# A nanobody against Nosema sorting nexin-3

The target was sorting nexin-3 from Nosema.

Target sequence: MNILLETSISKTFCKNNKYTLYEIVCITNLPTKKNCFFKVHKRYSDFYVLHGKIKMHLKNLPPFPKKKYFKMDYSTITERMIMFDGYLRYLCHMVISNNITDECKALITSFLNIDSISLDK

Starting nanobody, numbered sequentially like the target: QVQLVESGGGLVQAGGSLRLSCAASGFTVSRHDMYWYRQAPGKEREWVAAIRAFGGITRYADSVKGRFTISRDNAKNTVYLQMNSLKPEDTAVYYCNVLVLSSSPLSGFYWGQGTQVTVSA

Computed backbone of the complex, before any changes:
């Protein structure tokens, strides 16, 4: 209840007609973050790298959308937006509930541009 | 302890309708994001519909938008998928899914066993 870290993904942008950026709206009271409300933009490959690292630490992860090299239509973007939203909300919950290793916590907070170095030590 | 039981599948001719039910136990459906997925023979499981916690905002895959409606009955702790104007390509096993964000039960995505929907030409 005292620690807040919540995310929501409801908006996307097309970057140079080449790839989709997912807008992550973040709300936090973590002391290593000056602004309690901020936005982070990430693409599919950013989530893919994070997932690859996280799955070595956590076993019960939400579904992760498959890599698709040729299909960037609306149905793919909508599916990914829904799945990334659930994925990140789960990870943020694990951070605030302290049910993960400090290394895994740092991976998640770094992904959201949150400095975690002073909190963990 | 999380359990999802789908029902209401069956054989129906093209243009027909079915309503799927997902009876939930071990959590409160109104407090969680709920999802429908489907898996056609030889294909990967794909997202169909979502209903958000509390406010009940709905989202749909493009292939079913305007034909399918996700809803919930909080008194019965049940989620529904109303499927209208069914097409042969809607033939699949339909799965109910929940994102749980709590320490008890353990956080994650949980699945039902599925219900078969077969749409004949």

All structures and changes in binding described here were predicted by computation, not measured.

## CDR3 and its surroundings

By the model's reckoning, the first candidate, M34F+L106P, was a stronger binder than the starting design. Neither position 34 in CDR1 nor position 106 in CDR3 touched the target steadily, before or after. Elsewhere, the binder's A50 gained contact with target I82, and its F109 with target G86 and Y90. The effect was probably indirect, perhaps through proline restricting the loop or phenylalanine filling out the nanobody's core. Both edits were carried forward as the current lead.

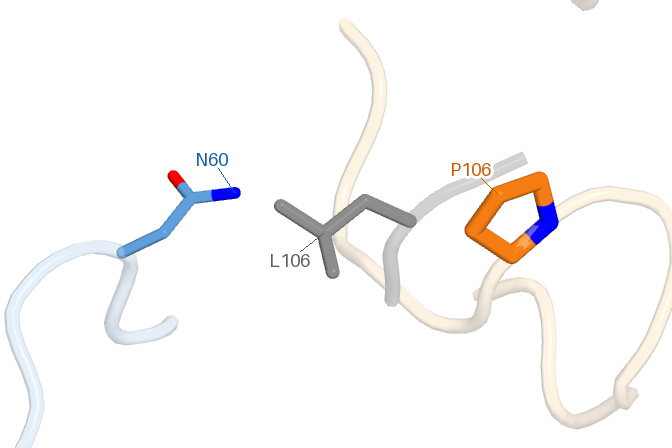
L106P near target N60, with the old side chain in gray, the new one in orange and the target in blue. In every panel, a dashed line is a polar contact in that particular model; some don't hold up in repeat predictions, and the text doesn't count them.

Adding L99Q to CDR3 was expected to weaken binding. Leucine had rested against target G86 and Y90. Glutamine still touched G86 and hydrogen-bonded to its backbone, but lost Y90, while binder F109 lost G86. Glycine leaves an exposed patch on a helix, and covering it with a nonpolar side chain seemed worth more than the new hydrogen bond.

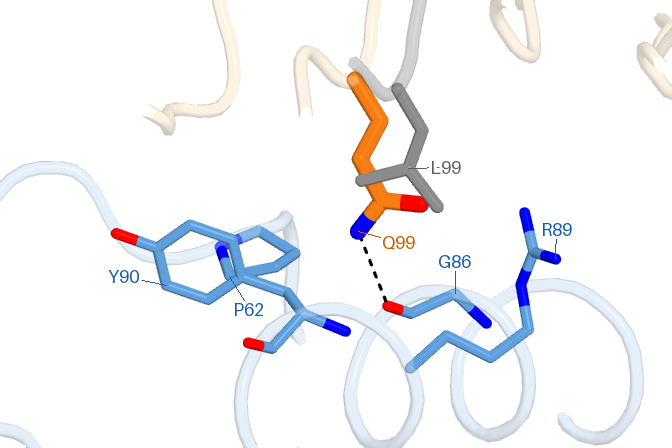
L99Q with target P62, G86, R89 and Y90.

With G108F+F109L in CDR3, the nanobody was predicted to bind far more loosely than the current lead. G108 had only grazed target Y90, whereas F109 had lain against P62, P63, G86 and Y90. The variant could not be placed reliably on the target, so its contacts were unknown. Crowding at 108 and loss of the ring at 109 were both possible causes.

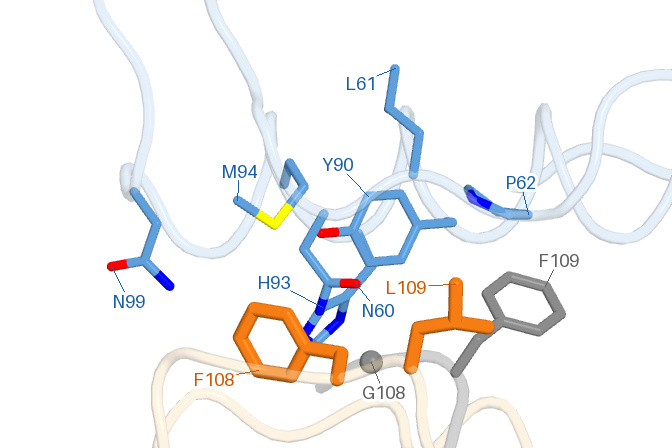
G108F+F109L near target N60, P62, Y90 and H93.

## CDR1 and CDR3 on the helical face

Computationally, the binder carrying Y35Q+L101F compared very unfavorably with the current lead. In CDR1, glutamine kept the tyrosine's contact with target I82. In CDR3, L101 had touched target R89 and H93, while phenylalanine touched R89 and Y90. Binder S107 gained Y90, but F109 lost it, and framework residues Y37 and W111 both lost target P63. This suggested a shift across the interface, which either edit might have caused.

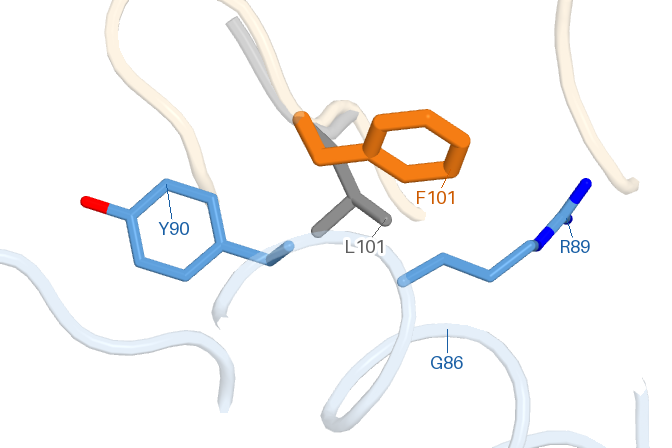
L101F with target G86, R89 and Y90, the old binder laid onto the new pose.

The next candidate was Y35N+S107N, and its predicted affinity was lower than the current lead's. The short asparagine at 35 scarcely reached target I82, while the one at 107 in CDR3 preserved serine's hydrogen bond to target H93. Binder R52 gained a hydrogen bond to the backbone of target I9, but Y37 lost target P63 and F109 lost G86. Poorer coverage of the hydrophobic I82 was a plausible cost, although the edits were not separated.

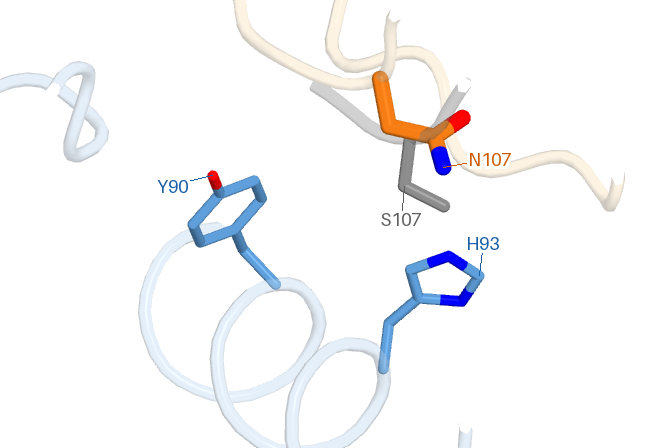
S107N beside target Y90 and H93.

D33P+L99G made modelled binding much weaker. D33 in CDR1 had formed a salt bridge with target R89, despite lying near the like-charged D85, and L99 had covered target G86 and Y90. No dependable arrangement of the complex emerged. Proline cannot supply the charge and glycine has no side chain to bury, so either loss could have mattered.

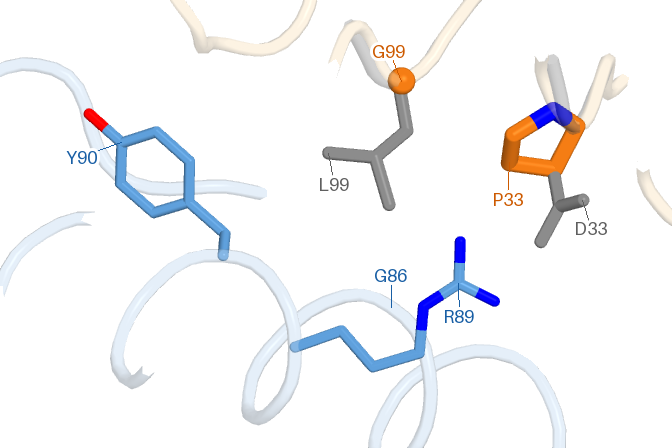
D33P+L99G with target G86, R89 and Y90, the variant laid onto the earlier design's pose.

The model judged L99V+F109L a far weaker binder than the current lead. The original side chains had shared target G86 and Y90, with F109 also reaching P62 and P63, and the variant's position was too uncertain to assign contacts. Both replacements were hydrophobic but smaller, which suggested that nonpolar character alone was not enough and that reach or shape mattered too.

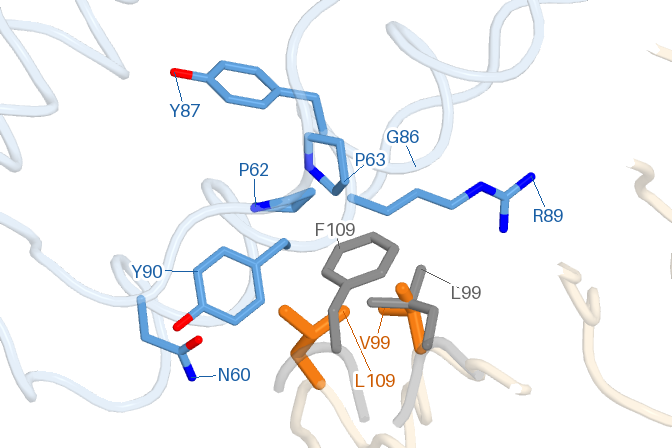
L99V+F109L near target P62, P63, G86 and Y90.

## CDR3 between H93 and the N60 loop

Adding S107T+G108D was expected to leave binding about the same. Threonine kept the hydrogen bond to target H93 and also leaned against Y90 and H93. Aspartate, replacing a glycine that had hardly met Y90, hydrogen-bonded to target N60. Meanwhile, binder A50 lost target I82 and L101 lost R89, so gains and losses may have cancelled. Position 108 evidently could accept a side chain, but the current lead stayed unchanged.

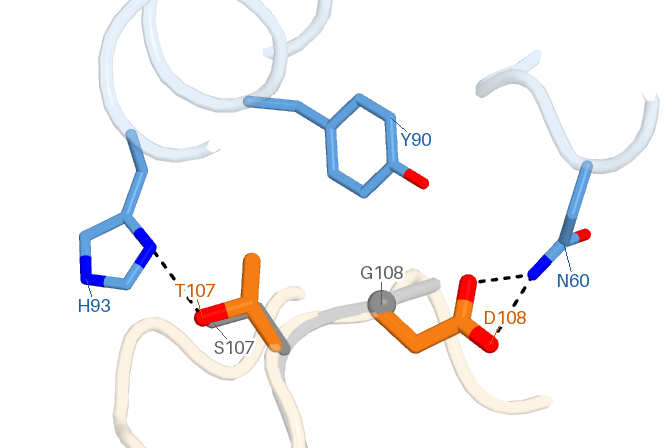
S107T+G108D with target N60, Y90 and H93.

As for S107P+F109N, this candidate was predicted to bind more tightly than the current lead. Proline gave up the hydrogen bond to target H93 and instead sat against H93 and M94. Asparagine retained only P62 from the phenylalanine's broad contact patch, and binder A50 lost target I82. A second proline beside P106 may have stiffened the loop while offering a nonpolar surface to the helix, though neither edit was tested alone. In this combination, the ring at 109 and the hydrogen bond at 107 were both dispensable. Both edits entered the current lead.

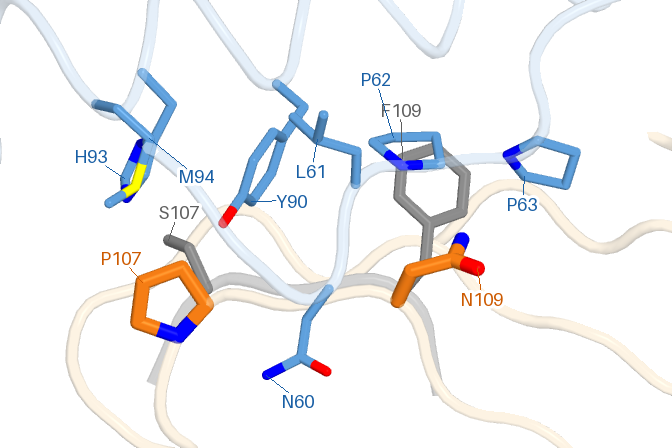
S107P+F109N with target P62, P63, Y90, H93 and M94.

In the computation, the binder carrying L101V+S102Y fared much worse than the current lead. L101 had spanned target R89, Y90 and H93, while its CDR3 neighbor S102 had just brushed H93. The model found no trustworthy placement for the variant. Valine may have been too short to span that surface, or tyrosine too bulky beside it.

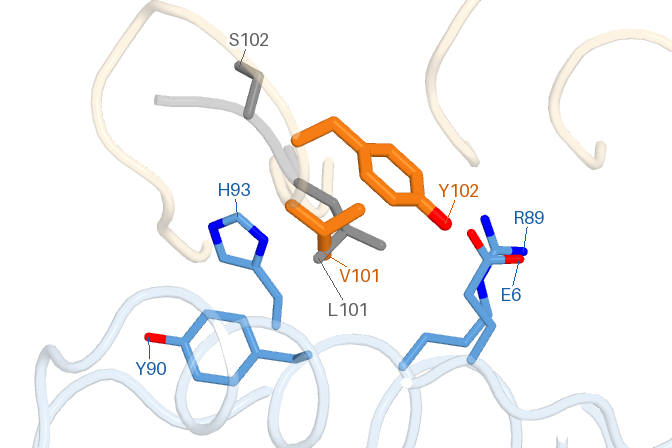
L101V+S102Y near target R89, Y90 and H93.

Next came S103K, which neither raised nor lowered predicted affinity to any clear degree. Neither serine nor lysine at this CDR3 position made a lasting contact with the target. A long, charged side chain was presumably tolerated because it could remain in solvent. The edit was not kept.

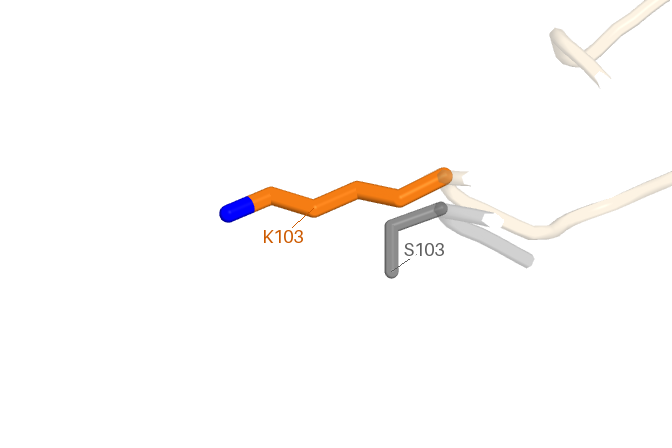
S103K, with no target residue close enough to be drawn.

S102D+N109K made computed binding far weaker. S102 had been at the fringe of target H93, and N109 had touched target P62. The variant had no well-defined position on the target. Both edits put charges close to the interface, where shedding water is costly without a partner, but the responsibility could not be assigned to either.

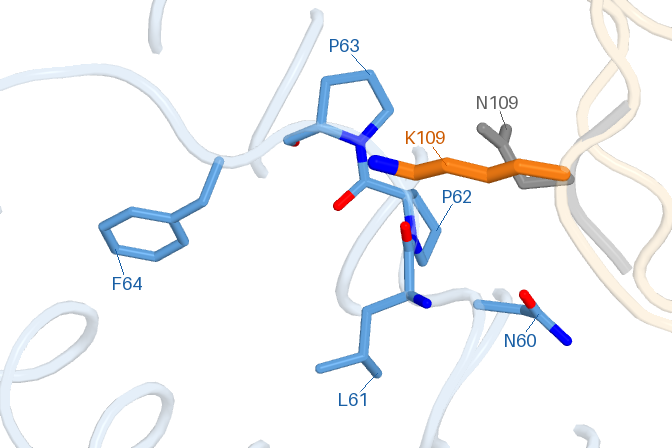
N109K near target N60, L61, P62 and P63, the variant laid onto the earlier design's pose.

## The binder residues facing I82 and R89

By the model's estimate, Y35L was a much weaker binder than the current lead. Leucine still touched target I82, as tyrosine had. However, framework residue W47 lost I82, framework residue D62 lost target S75, and R59 in CDR2 gained target T78. This single edit isolated the importance of Y35. Its large, flat side chain probably helped seat the neighboring framework on the helix, a reading consistent with the earlier glutamine and asparagine variants.

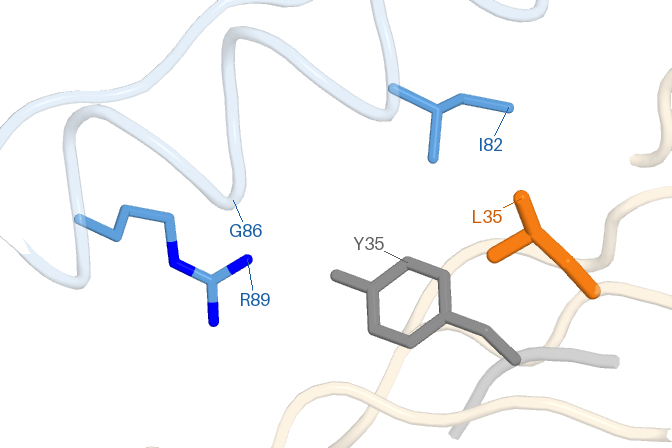
Y35L with target I82, G86 and R89.

Introducing D33W+L101T was expected to weaken binding greatly. D33 had paired with target R89, and L101 had lain across R89, Y90 and H93. The resulting complex was too uncertain to interpret. Tryptophan removed the negative charge and threonine offered less nonpolar surface, so two ways of engaging the same arginine were disturbed at once.

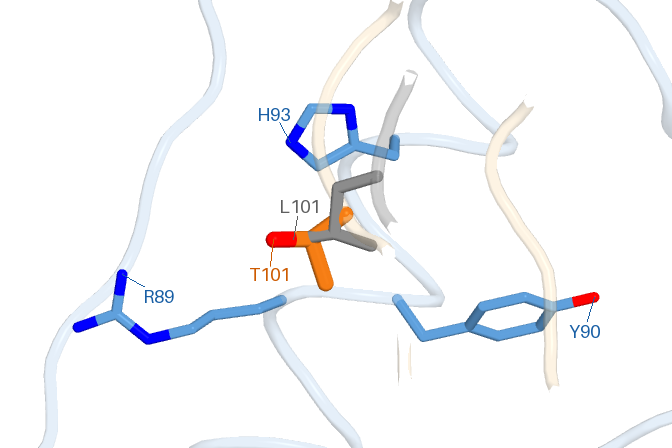
L101T near target R89, Y90 and H93.

With Y35E+G108F, the nanobody was predicted to hold the target far more loosely. Y35 had covered target I82, and G108 had made only glancing contact with Y90. No reliable binding geometry was found. Glutamate was a poor chemical match for isoleucine, and removing Y35 had already proved costly on its own, so this result said little about phenylalanine at 108.

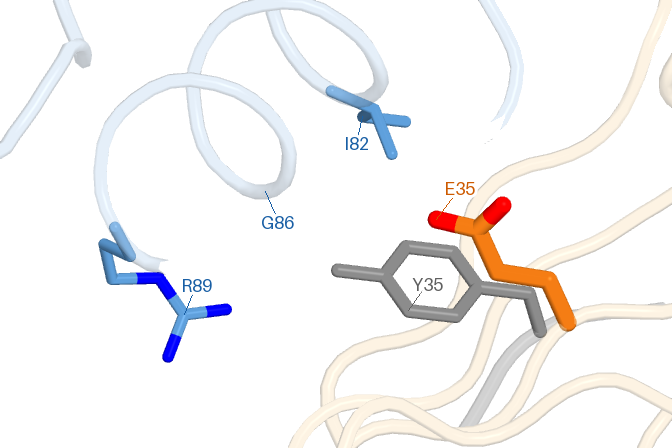
Y35E near target I82, G86 and R89.

Computationally, D33V+L101I compared very poorly with the current lead. The model could not settle on a placement, leaving nothing to compare with D33's salt bridge to target R89 or L101's contacts with R89, Y90 and H93. Valine removed the charge, while isoleucine kept leucine's size but branched closer to the backbone. The lost salt bridge was a reasonable suspect, though altered shape at 101 could also have contributed.

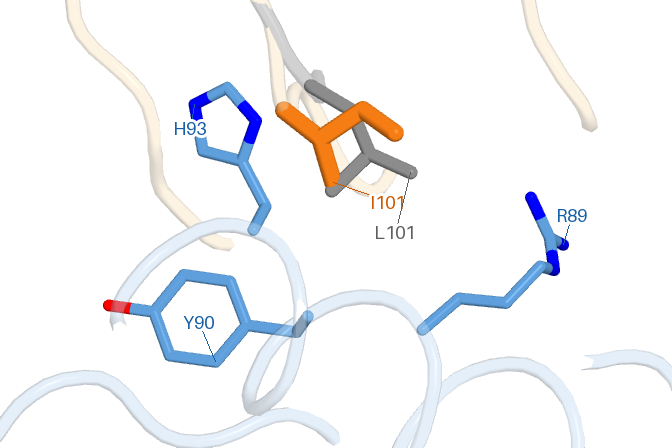
L101I with target R89, Y90 and H93, the variant laid onto the earlier design's pose.

## Position 109 beside P62

The following candidate, D33E+N109L, had a much lower predicted affinity than the current lead. D33 had bridged to target R89 and N109 had touched P62, but the variant's contacts could not be established. Glutamate preserved the charge, although its extra length might have misplaced it between target R89 and D85. Leucine at 109 was equally suspect, since it had also appeared in two earlier pairs with large predicted losses.

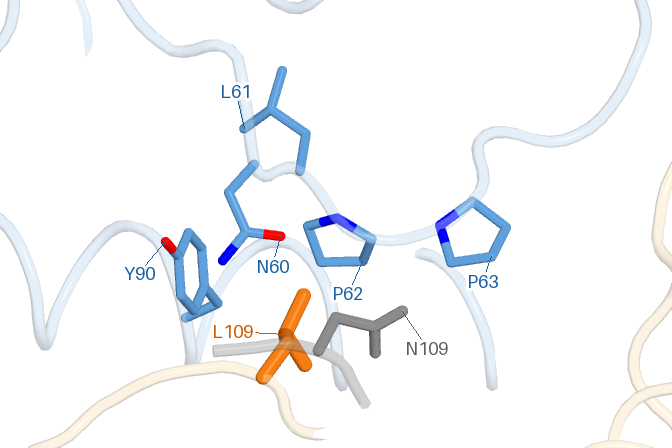
N109L near target N60, P62, P63 and Y90.

N109S made predicted binding stronger. Serine kept asparagine's contact with target P62, and its backbone formed a new hydrogen bond with the backbone of target N60. Because the bond involved main-chain atoms, the smaller side chain probably helped by letting CDR3 approach the target loop more closely. The edit was carried forward.

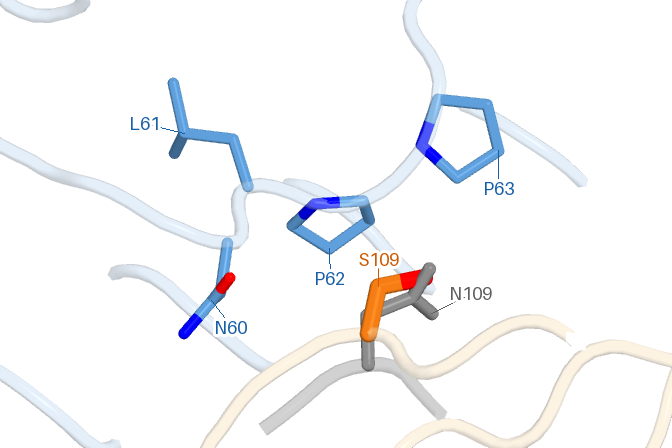
N109S with target N60, L61, P62 and P63.

## What the target wants from a binder

The best design carried M34F+L106P+S107P+F109S. It was predicted to bind far better than the starting nanobody, with a confidently modelled interface.

Final sequence: QVQLVESGGGLVQAGGSLRLSCAASGFTVSRHDFYWYRQAPGKEREWVAAIRAFGGITRYADSVKGRFTISRDNAKNTVYLQMNSLKPEDTAVYYCNVLVLSSSPPPGSYWGQGTQVTVSA

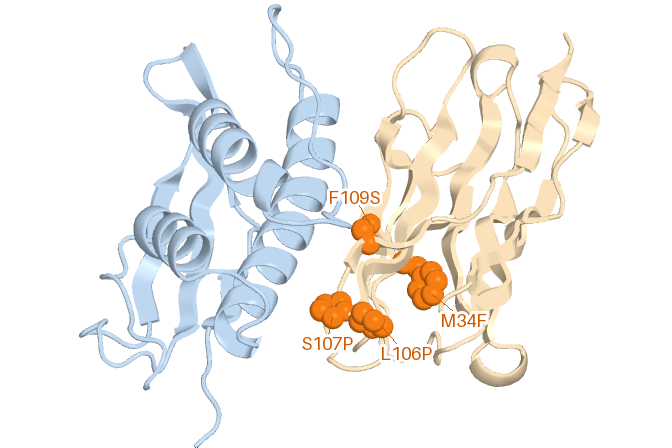
The whole final complex, with the target in pale blue, the binder in pale orange and the side chains that differ from the start as orange spheres.

On the target's helical face, the predictions favored tyrosine at binder position 35 against I82, leucine at 99 over G86 and Y90, and leucine at 101 across R89, Y90 and H93. Binder D33 and R52 supplied complementary charges for target R89 and D85. Single edits supported Y35 and L99, whereas the case for D33 and L101 rested on paired edits.

Around this center, binder W47 lay against target T78, E79 and I82, Y37 against P63 and M83, and W111 against P63. These framework aromatics were never varied.

In CDR3, the predictions favored proline at 107 against target H93 and M94, and a small serine at 109, where the backbone met N60. F34 and P106 arrived together and seemed to help indirectly, while position 103 tolerated lysine without benefit.

The predictions argued against trading Y35 for a smaller side chain or making position 99 polar. Less directly, they disfavored replacing D33 or L101, and placing phenylalanine at 108, leucine or lysine at 109, or tyrosine or aspartate at 102. Overall, they favored well-fitted nonpolar cover of the helix, matched charges beside it, and compact CDR3 residues at its edge.